# Reading the interface of a minibinder against a YhcH/YjgK/YiaL family protein

The starting design is a helical minibinder of 65 residues that rests its first and fourth helices against a YhcH/YjgK/YiaL family protein from Vagococcus salmoninarum.

Target sequence: MIIDDITNYQRYQELDDLARALEIMYDIYQSKNFPTDNQELSARSKINSVSFMSRLPGEDEQFENHRQWLDIHFIFNGSEEILVGSASQMEVQQAYDQSQDIEFLRGTETVKVTLEAGQFLICYPGEAHCVGVSGNPEQAVPISKLVGKIKMTD

Starting binder sequence: SKENRAAAWRIMYAVSSSGDKELQKLVVEIFDDEEKRDEFFEALGFDEEAREYMIETVKVLKEKL

Predicted complex (target, then binder):
């Protein structure tokens, strides 16, 4: 799990697809123009544009986990709390779907991450996460975020 | 109820994150028609809190289409 400001994107050069995705997110953030369309960068990397209303904390939390793809959660506008924990320490609620690379779990997070605009979180395969919680504990807020998907397996 | 809000959240996040513009436009169209929207809510048995959440989320989705 990595948490950083998008302005530090040049730190993450070990994977070419990851480096490219973060640079694109940086350029989008600097432009101040949130894209409406998803971007298929390659067969192994994409950036989805996601806009939604956050939900309030303290509701029944469902975790998701990926086994083949890394997630980048970059906040363009709004504030989002993301709950993160180890999938190996959670109880499977819905079995792994290989076609969507997803499973759903119930459990307790190890950390709560509050992301503000200009910040990102990377979740590696095995890092179960629960998204969409309001960074404002009193009200739901509109969120615009870029969700990067980077394939980690051959 | 918490259950209704959780279900509403899961539906709207799946729609919003799908990348399927035709699905997103269809959802906005349904919610622009109050009769269709109310039929949708009745079919799911959503309470007022879940209905309000979905209405606000569809407004955010509509502004981005």
């Amino acid at each position: 799990m990595i948490i950083d400001d998008i302005t530090n994107y040049q730190r993450y050069q070990e994977l070419d697809d990851l480096a490219r995705a973060l640079e694109i997110m940086y350029d989008i953030y600097q432009s101040k123009n949130f894209p409406t369309d998803n971007q298929e960068l390659s067969a192994r990397s994409k950036i989805n544009s996601v806009s939604f209303m956050s939900r309030l904390p303290g509701e029944d939390e469902q975790f998701e986990n990926h086994r083949q793809w890394l997630d980048i959660h970059f906040i363009f506008n709004g504030s989002e709390e993301i709950l993160v924990g180890s999938a190996s320490q959670m109880e499977v609620q819905q079995a792994y779907d290989q076609s969507q690379d997803i499973e759903f779990l119930r459990g307790t997070e190890t950390v709560k991450v509050t992301l503000e605009a200009g910040q990102f979180l990377i979740c590696y395969p095995g890092e179960a996460h629960c998204v969409g919680v309001s960074g404002n504990p009193e009200q739901a807020v509109p969120i615009s975020k870029l969700v990067g998907k980077i394939k980690m397996t051959d | 109820s918490k259950e209704n809000r959780a279900a509403a959240w899961r539906i709207m996040y799946a729609v919003s994150s799908s990348g399927d513009k035709e699905l997103q436009k269809l959802v906005v169209e349904i919610f622009d028609d109050e009769e269709k929207r109310d039929e949708f809510f009745e079919a799911l048995g959503f309470d007022e809190e879940a209905r309000e959440y979905m209405i606000e989320t569809v407004k955010v989705l509509k502004e981005k289409l």

All structures here are computer models, and all binding outcomes are predictions drawn from them rather than measurements.

On binder helix 1, W9 lies against target F52, R55, V131 and G132, while Y13 shares F52 and V131 and hydrogen-bonds to K145. Binder K2, R5 and R10 reach the target loop running from G58 to Q62. Binder S16 hydrogen-bonds to the backbone of target S51, and S17 touches V50. Helix 4 lays Y53, T57, V60 and K64 along the target strand at S51 to M53, and K21 of helix 2 hydrogen-bonds to the backbone of target T36.

Each design is made from, and compared with, the best sequence so far, called the parent sequence.

## Design 1: K2D+S16Q

K2D+S16Q appears to compromise predicted binding, and the model cannot place the binder reliably. In the parent, K2 hydrogen-bonds to the backbone of target G58 and lies beside E59, where an aspartate could be repelled. Glutamine may also be too long to reproduce the hydrogen bond from S16 to target S51. Either could be responsible, and neither is kept.

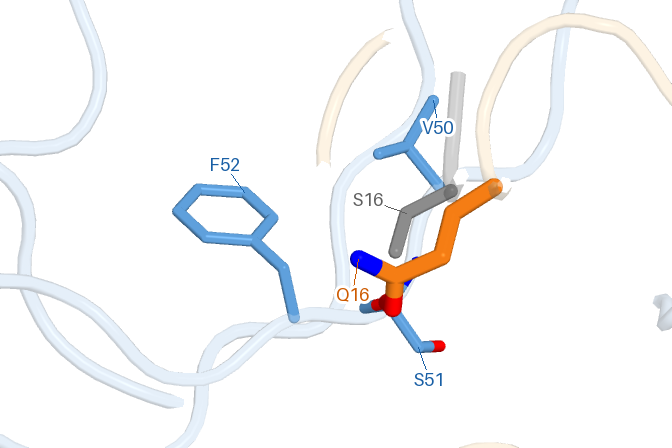
S16Q near target V50, S51 and F52, with the old side chain gray, the new one orange and target residues blue. In every panel, a dashed line is a polar contact in that particular model; the text follows the consensus of the predictions, so the two can differ.

## Design 2: G19S

For G19S, predicted affinity is similar to that of the parent sequence. This binder loop position only grazes target N38, whether it holds glycine or serine. The added hydroxyl seems to find no useful partner, and glycine stays.

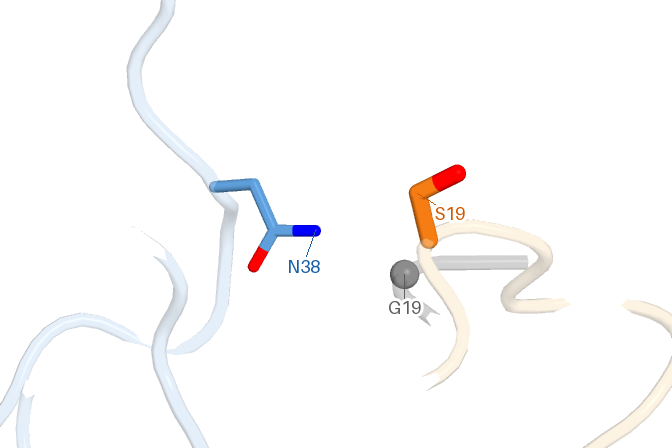
G19S beside target N38.

## Design 3: W9Q

After W9Q, the binder is expected to lose affinity. Glutamine hydrogen-bonds to target R55 and the backbone of V131, but gives up the broad contact that tryptophan makes with F52 and its neighbors. Binder Y53 and T57 also lose packing against target M53, and binder R5 comes close to the like-charged target R55. The new hydrogen bonds apparently cannot repay the loss of an aromatic face on this largely nonpolar patch, so W9 remains.

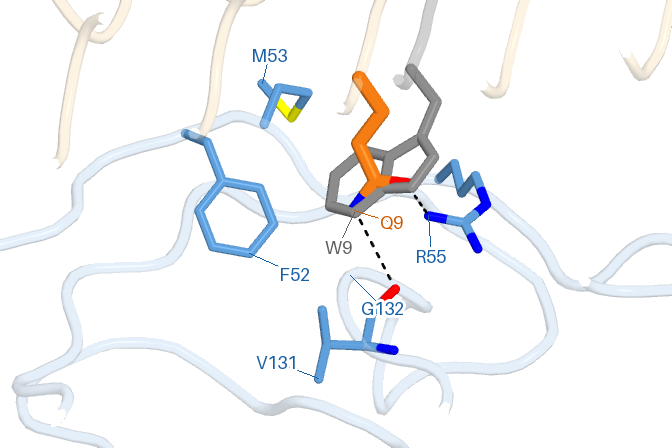
W9Q among target F52, M53, R55, V131 and G132.

## Design 4: T57N

T57N appears to boost predicted binding by a large margin. Threonine on helix 4 simply rests against target F52 and M53. Asparagine keeps the M53 contact and adds a hydrogen bond to that residue's backbone, while binder A6 comes to touch target D60. An exposed strand edge offers backbone groups that need partners, and a short amide plausibly suits them.

This design becomes the parent sequence. In its model, binder R10 and K21 form salt bridges with target D60 and D37, respectively.

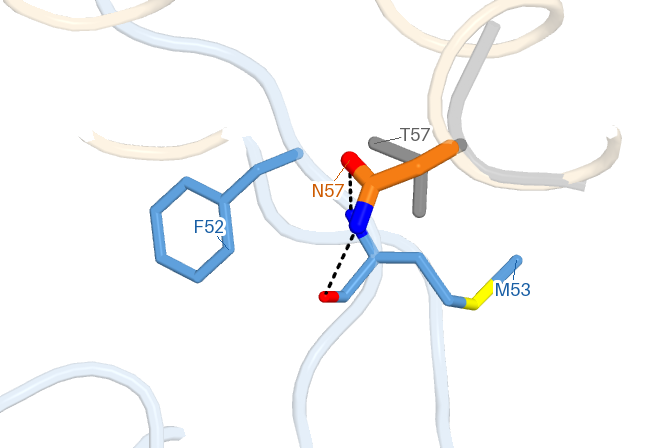
T57N next to target F52 and M53.

## Design 5: K21H

The K21H variant has a computed affinity close to the parent's. Histidine gives up the salt bridge to target D37, but lies against that residue and hydrogen-bonds to the backbone of T36. Either the exchange is even or the salt bridge contributes little. The parent is unchanged.

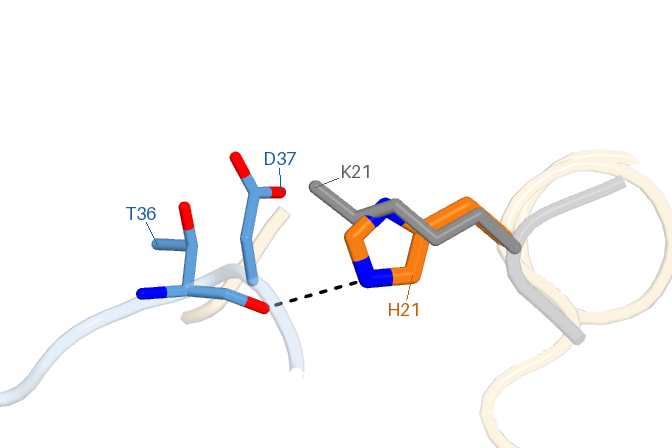
K21H by target T36 and D37.

## Design 6: K21E+E56Y

With K21E+E56Y, the binder is predicted to suffer a large loss in affinity. Glutamate puts a negative charge where lysine paired with target D37, and holds no lasting contact. Tyrosine at binder position 56 leans on target M53, which the old glutamate only brushed. Elsewhere, binder S16 loses its hydrogen bond to S51 and V60 leaves F52. Charge repulsion is a reasonable suspect, but the tyrosine could also be shifting the binder. Both substitutions are dropped.

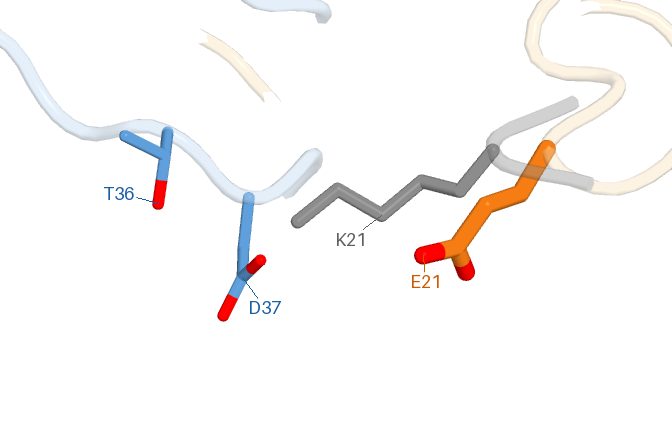
K21E near target T36 and D37.

## Design 7: N57K

N57K appears to compromise binding severely in the prediction, which yields no trustworthy arrangement of the complex. The asparagine it removes fits against target M53 and bonds to its backbone. Lysine can also donate hydrogen bonds, but it is probably too long for this spot, and its charge would be costly to bury. N57 stays.

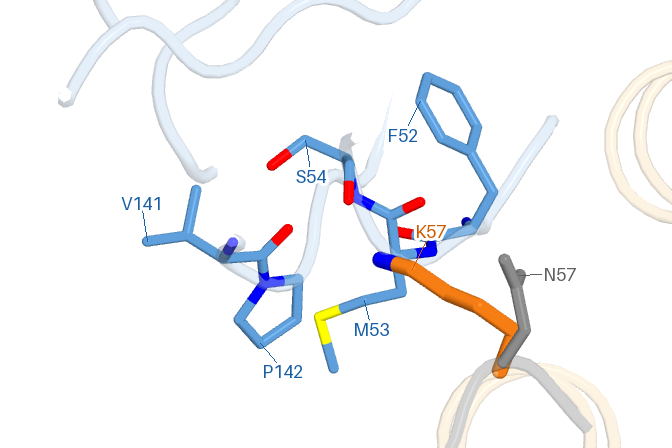
N57K laid onto the earlier design's pose, with target F52, M53, S54, V141 and P142.

## Design 8: K21R+E56D

For K21R+E56D, modeled affinity is about level with the parent. Arginine preserves the salt bridge to target D37 and adds a hydrogen bond to the T36 backbone. Aspartate, like glutamate before it, only skims target M53. Both substitutions conserve charge, and the extra hydrogen bond brings no evident benefit, so the pair is not adopted.

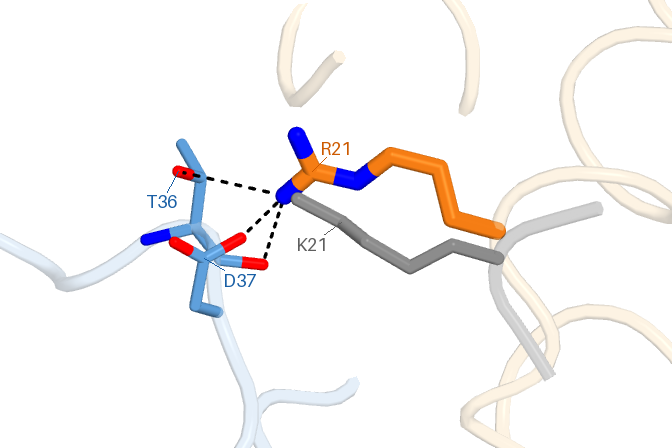
K21R with target T36 and D37.

## Design 9: Y53F

After Y53F, the binder is expected to match the parent in affinity. Removing the hydroxyl ends the hydrogen bond from binder Y53 to the backbone of target M53, and the ring now only brushes M53 and S54. However, binder W9 picks up a hydrogen bond to the M53 backbone, which may compensate. Tyrosine is retained.

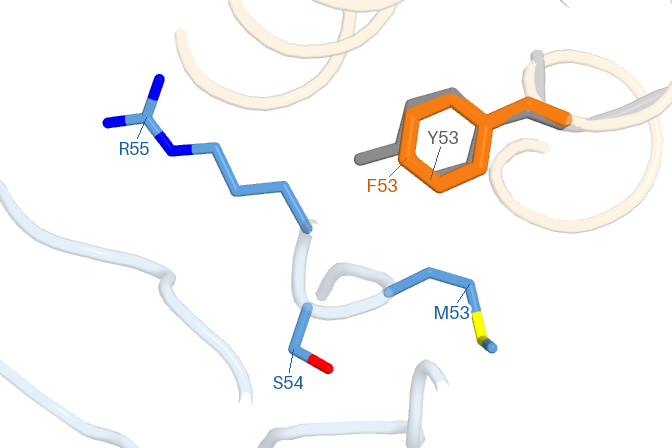
Binder Y53F alongside target M53, S54 and R55.

## Design 10: R10L+K64A

R10L+K64A appears to weaken predicted binding greatly, leaving the binder without a dependable pose. Leucine cannot form the salt bridge from R10 to target D60, and alanine removes most of the side chain that K64 rests on target S51. The pair strips contacts from both interface helices at once, so the cost of each is unknown. Neither goes forward.

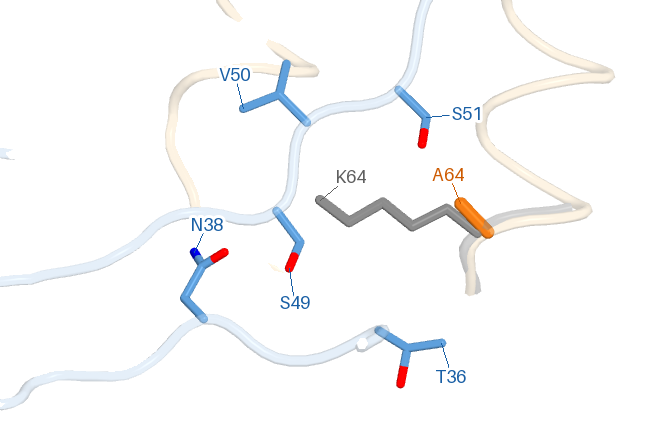
K64A laid onto the earlier design's pose, with target T36, N38, S49, V50 and S51.

## Design 11: R10I+E56A

The R10I+E56A variant is similar to the parent in predicted affinity. Isoleucine hardly reaches target D60, and binder A6 loses its contact there too. Alanine at position 56 stays on the fringe of target M53. The R10 salt bridge thus seems dispensable in this setting, which cautions against blaming its loss alone for design 10. The parent stands.

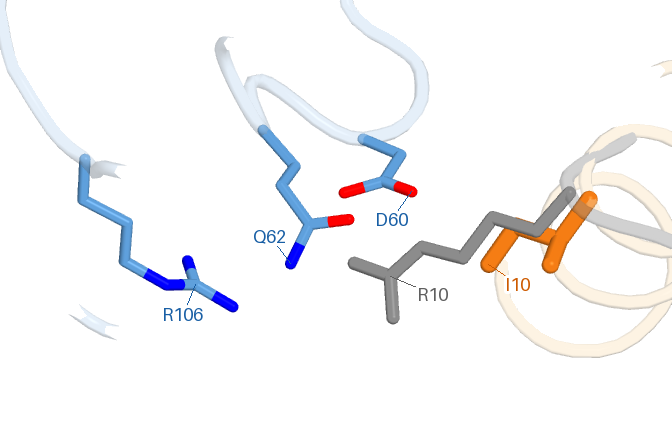
R10I near target D60, Q62 and R106.

## Design 12: R10F+G19A

With R10F+G19A, a large drop in affinity is predicted. Phenylalanine sets a nonpolar ring against target D60 in place of the salt bridge, while alanine, like glycine, only grazes N38. Since isoleucine at position 10 and serine at position 19 are each tolerated in earlier designs, a bulky ring beside the carboxylate is a possible cause. The contacts do not settle this, and both substitutions are discarded.

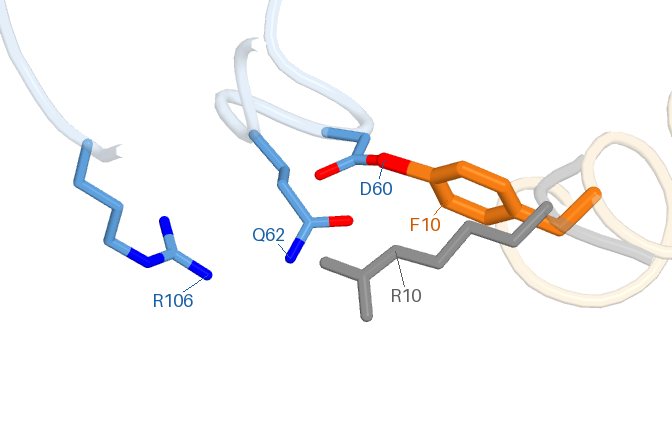
R10F near target D60, Q62 and R106.

## Design 13: R10T+S16Y

R10T+S16Y appears to compromise predicted binding heavily, and no reliable complex emerges. Threonine is too short to replace the arginine at target D60, and tyrosine puts a large ring where serine bonds to the S51 backbone. Both designs that enlarge position 16 lose their pose, suggesting tight space there, although each carries a second substitution. The parent is kept.

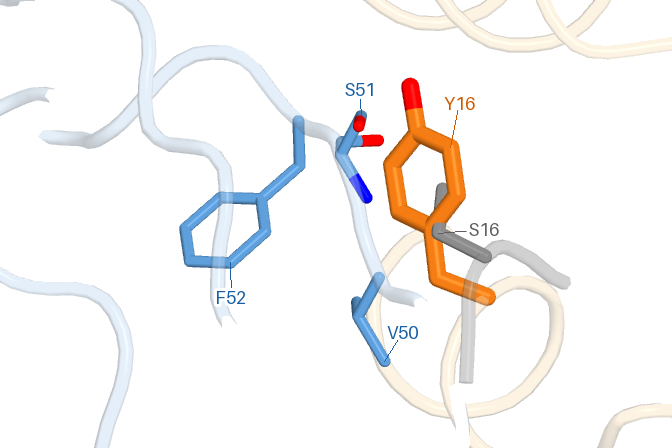
S16Y against target V50, S51 and F52.

## Design 14: V60I

For V60I, predicted affinity is lower than the parent's. Isoleucine keeps valine's contacts with target S51, F52 and M53 and also reaches P142, while binder A6 loses touch with target D60. These changes do not clearly explain the result, but they show that more contact need not mean a better design. Valine stays.

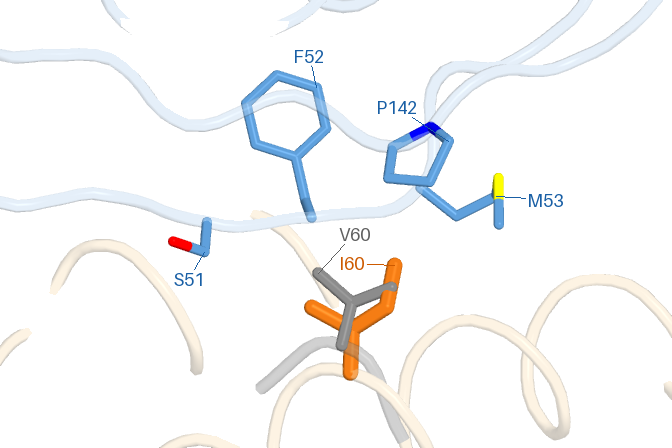
V60I among target S51, F52, M53 and P142.

## Design 15: N57D

After N57D, the binder is expected to lose a great deal of affinity. Aspartate has nearly the shape of asparagine, still hydrogen-bonds to the target M53 backbone, and touches F52 as well as M53. Binder W9, however, loses its contact with F52. The likely problem is charge: a carboxylate is costly to shield from water beside nonpolar residues, and it lacks the amide's ability to donate a hydrogen bond. Asparagine is retained.

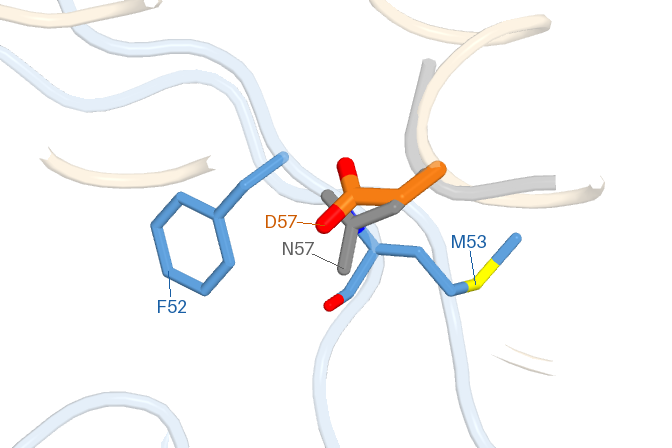
N57D next to target F52 and M53.

## Design 16: R5Q+V60F

R5Q+V60F appears to be neutral for predicted binding. Glutamine trades the salt bridge with target E59 for contact with R55 and a hydrogen bond to the L56 backbone. Phenylalanine extends the reach of position 60 to target P142 and I143. Binder Y53 also gains contacts, but R10 loses its salt bridge to target D60. Gains and losses may cancel, and the parent does not change.

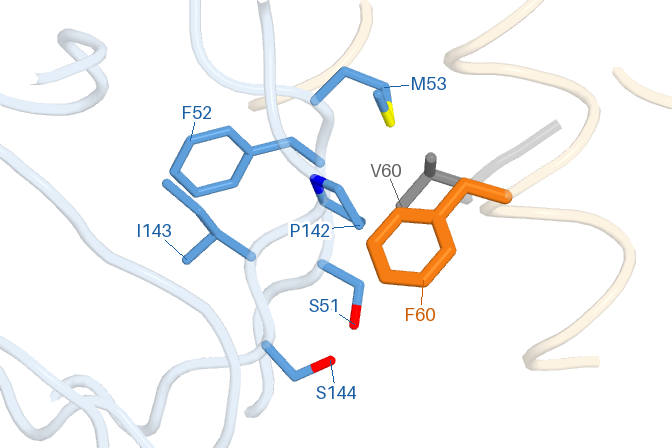
V60F with target S51, F52, M53, P142, I143 and S144.

## Design 17: A6G+W9F

The A6G+W9F variant has higher predicted affinity than the parent. Glycine gives up alanine's contact with target D60, while phenylalanine covers the same F52, R55, V131 and G132 patch as tryptophan. Binder Y13 gains a hydrogen bond to target K145 that the current parent lacks, and K64 reaches T36. A smaller aromatic ring may let helix 1 settle more comfortably, though glycine could contribute as well. Both substitutions enter the parent sequence.

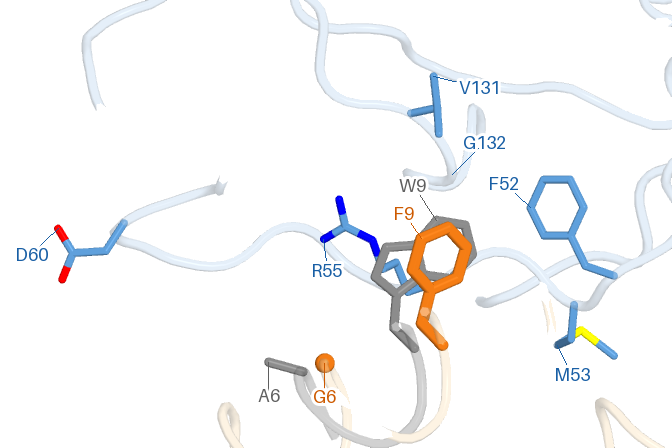
W9F and A6G with target F52, M53, R55, D60, V131 and G132.

## Design 18: K21L+D32E

After K21L+D32E, the binder is expected to gain affinity. Leucine abandons the salt bridge and only brushes target T36 and D37, and binder position 32 has no stable contact before or after. The gains lie elsewhere: binder F9 reaches target D60, Y13 lies against K145 instead of V50, and the S17 backbone bonds to N48 instead of N38. Binder K64 loses its packing against T36. A small reseating of the binder may be the cause, but neither substitution can be credited alone. Both are kept.

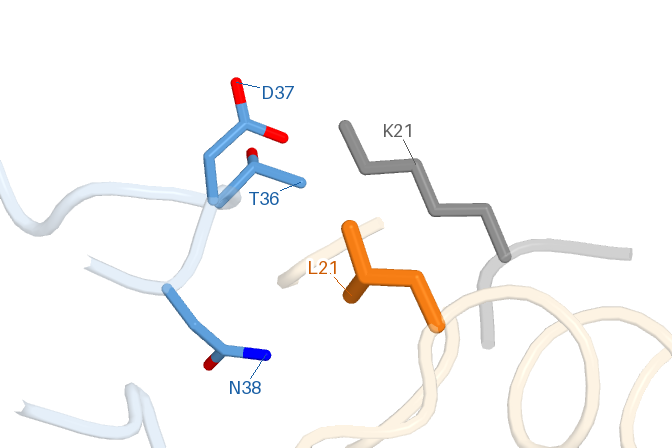
K21L near target T36, D37 and N38.

## The final design

Design 18 is the best overall. It carries A6G+W9F+K21L+D32E+T57N, has a confidently modeled interface, and is predicted to bind far better than the starting design.

Final binder sequence: SKENRGAAFRIMYAVSSSGDLELQKLVVEIFEDEEKRDEFFEALGFDEEAREYMIENVKVLKEKL

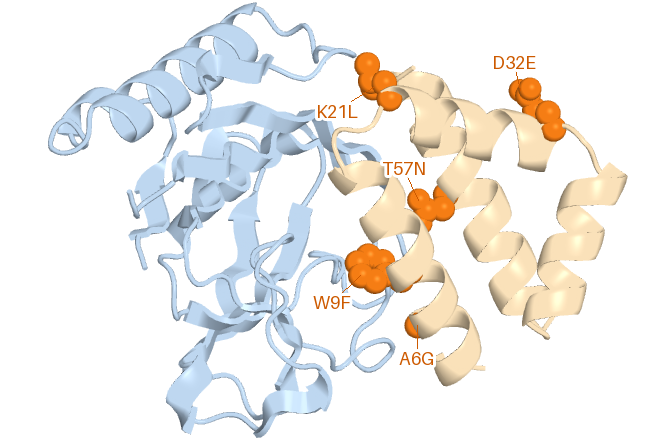
The final complex, with the target pale blue, the binder pale orange and side chains that differ from the start as orange spheres.

## What this target wants from a binder

The predictions favor a binder that covers the nonpolar patch around target F52 and V131 while hydrogen-bonding to the strand backbone at S51 and M53. Binder position 9 does best with an aromatic ring, phenylalanine in the final design, and Y13 extends that cover while bonding to target K145. Position 57 gives the clearest lesson from a single substitution: a short, neutral amide is strongly preferred over threonine, lysine or aspartate.

Around this core, the models favor keeping a small serine at binder position 16, valine at 60 against the strand, and K64, which ends up contacting target F34, T36, S49 and S51. Binder Y53 bonds to the M53 backbone, though phenylalanine does about as well. R5 and R10 complement the acidic target residues E59 and D60, yet each is replaced in one design without a net predicted loss. Position 21 accepts basic or neutral side chains.

The changes to avoid are a charge at position 57, glutamine in place of the ring at 9, and isoleucine at 60. With less certainty, because they come from paired substitutions, the predictions also disfavor bulk at 16, an aromatic ring at 10, and an acidic residue at 21 facing target D37.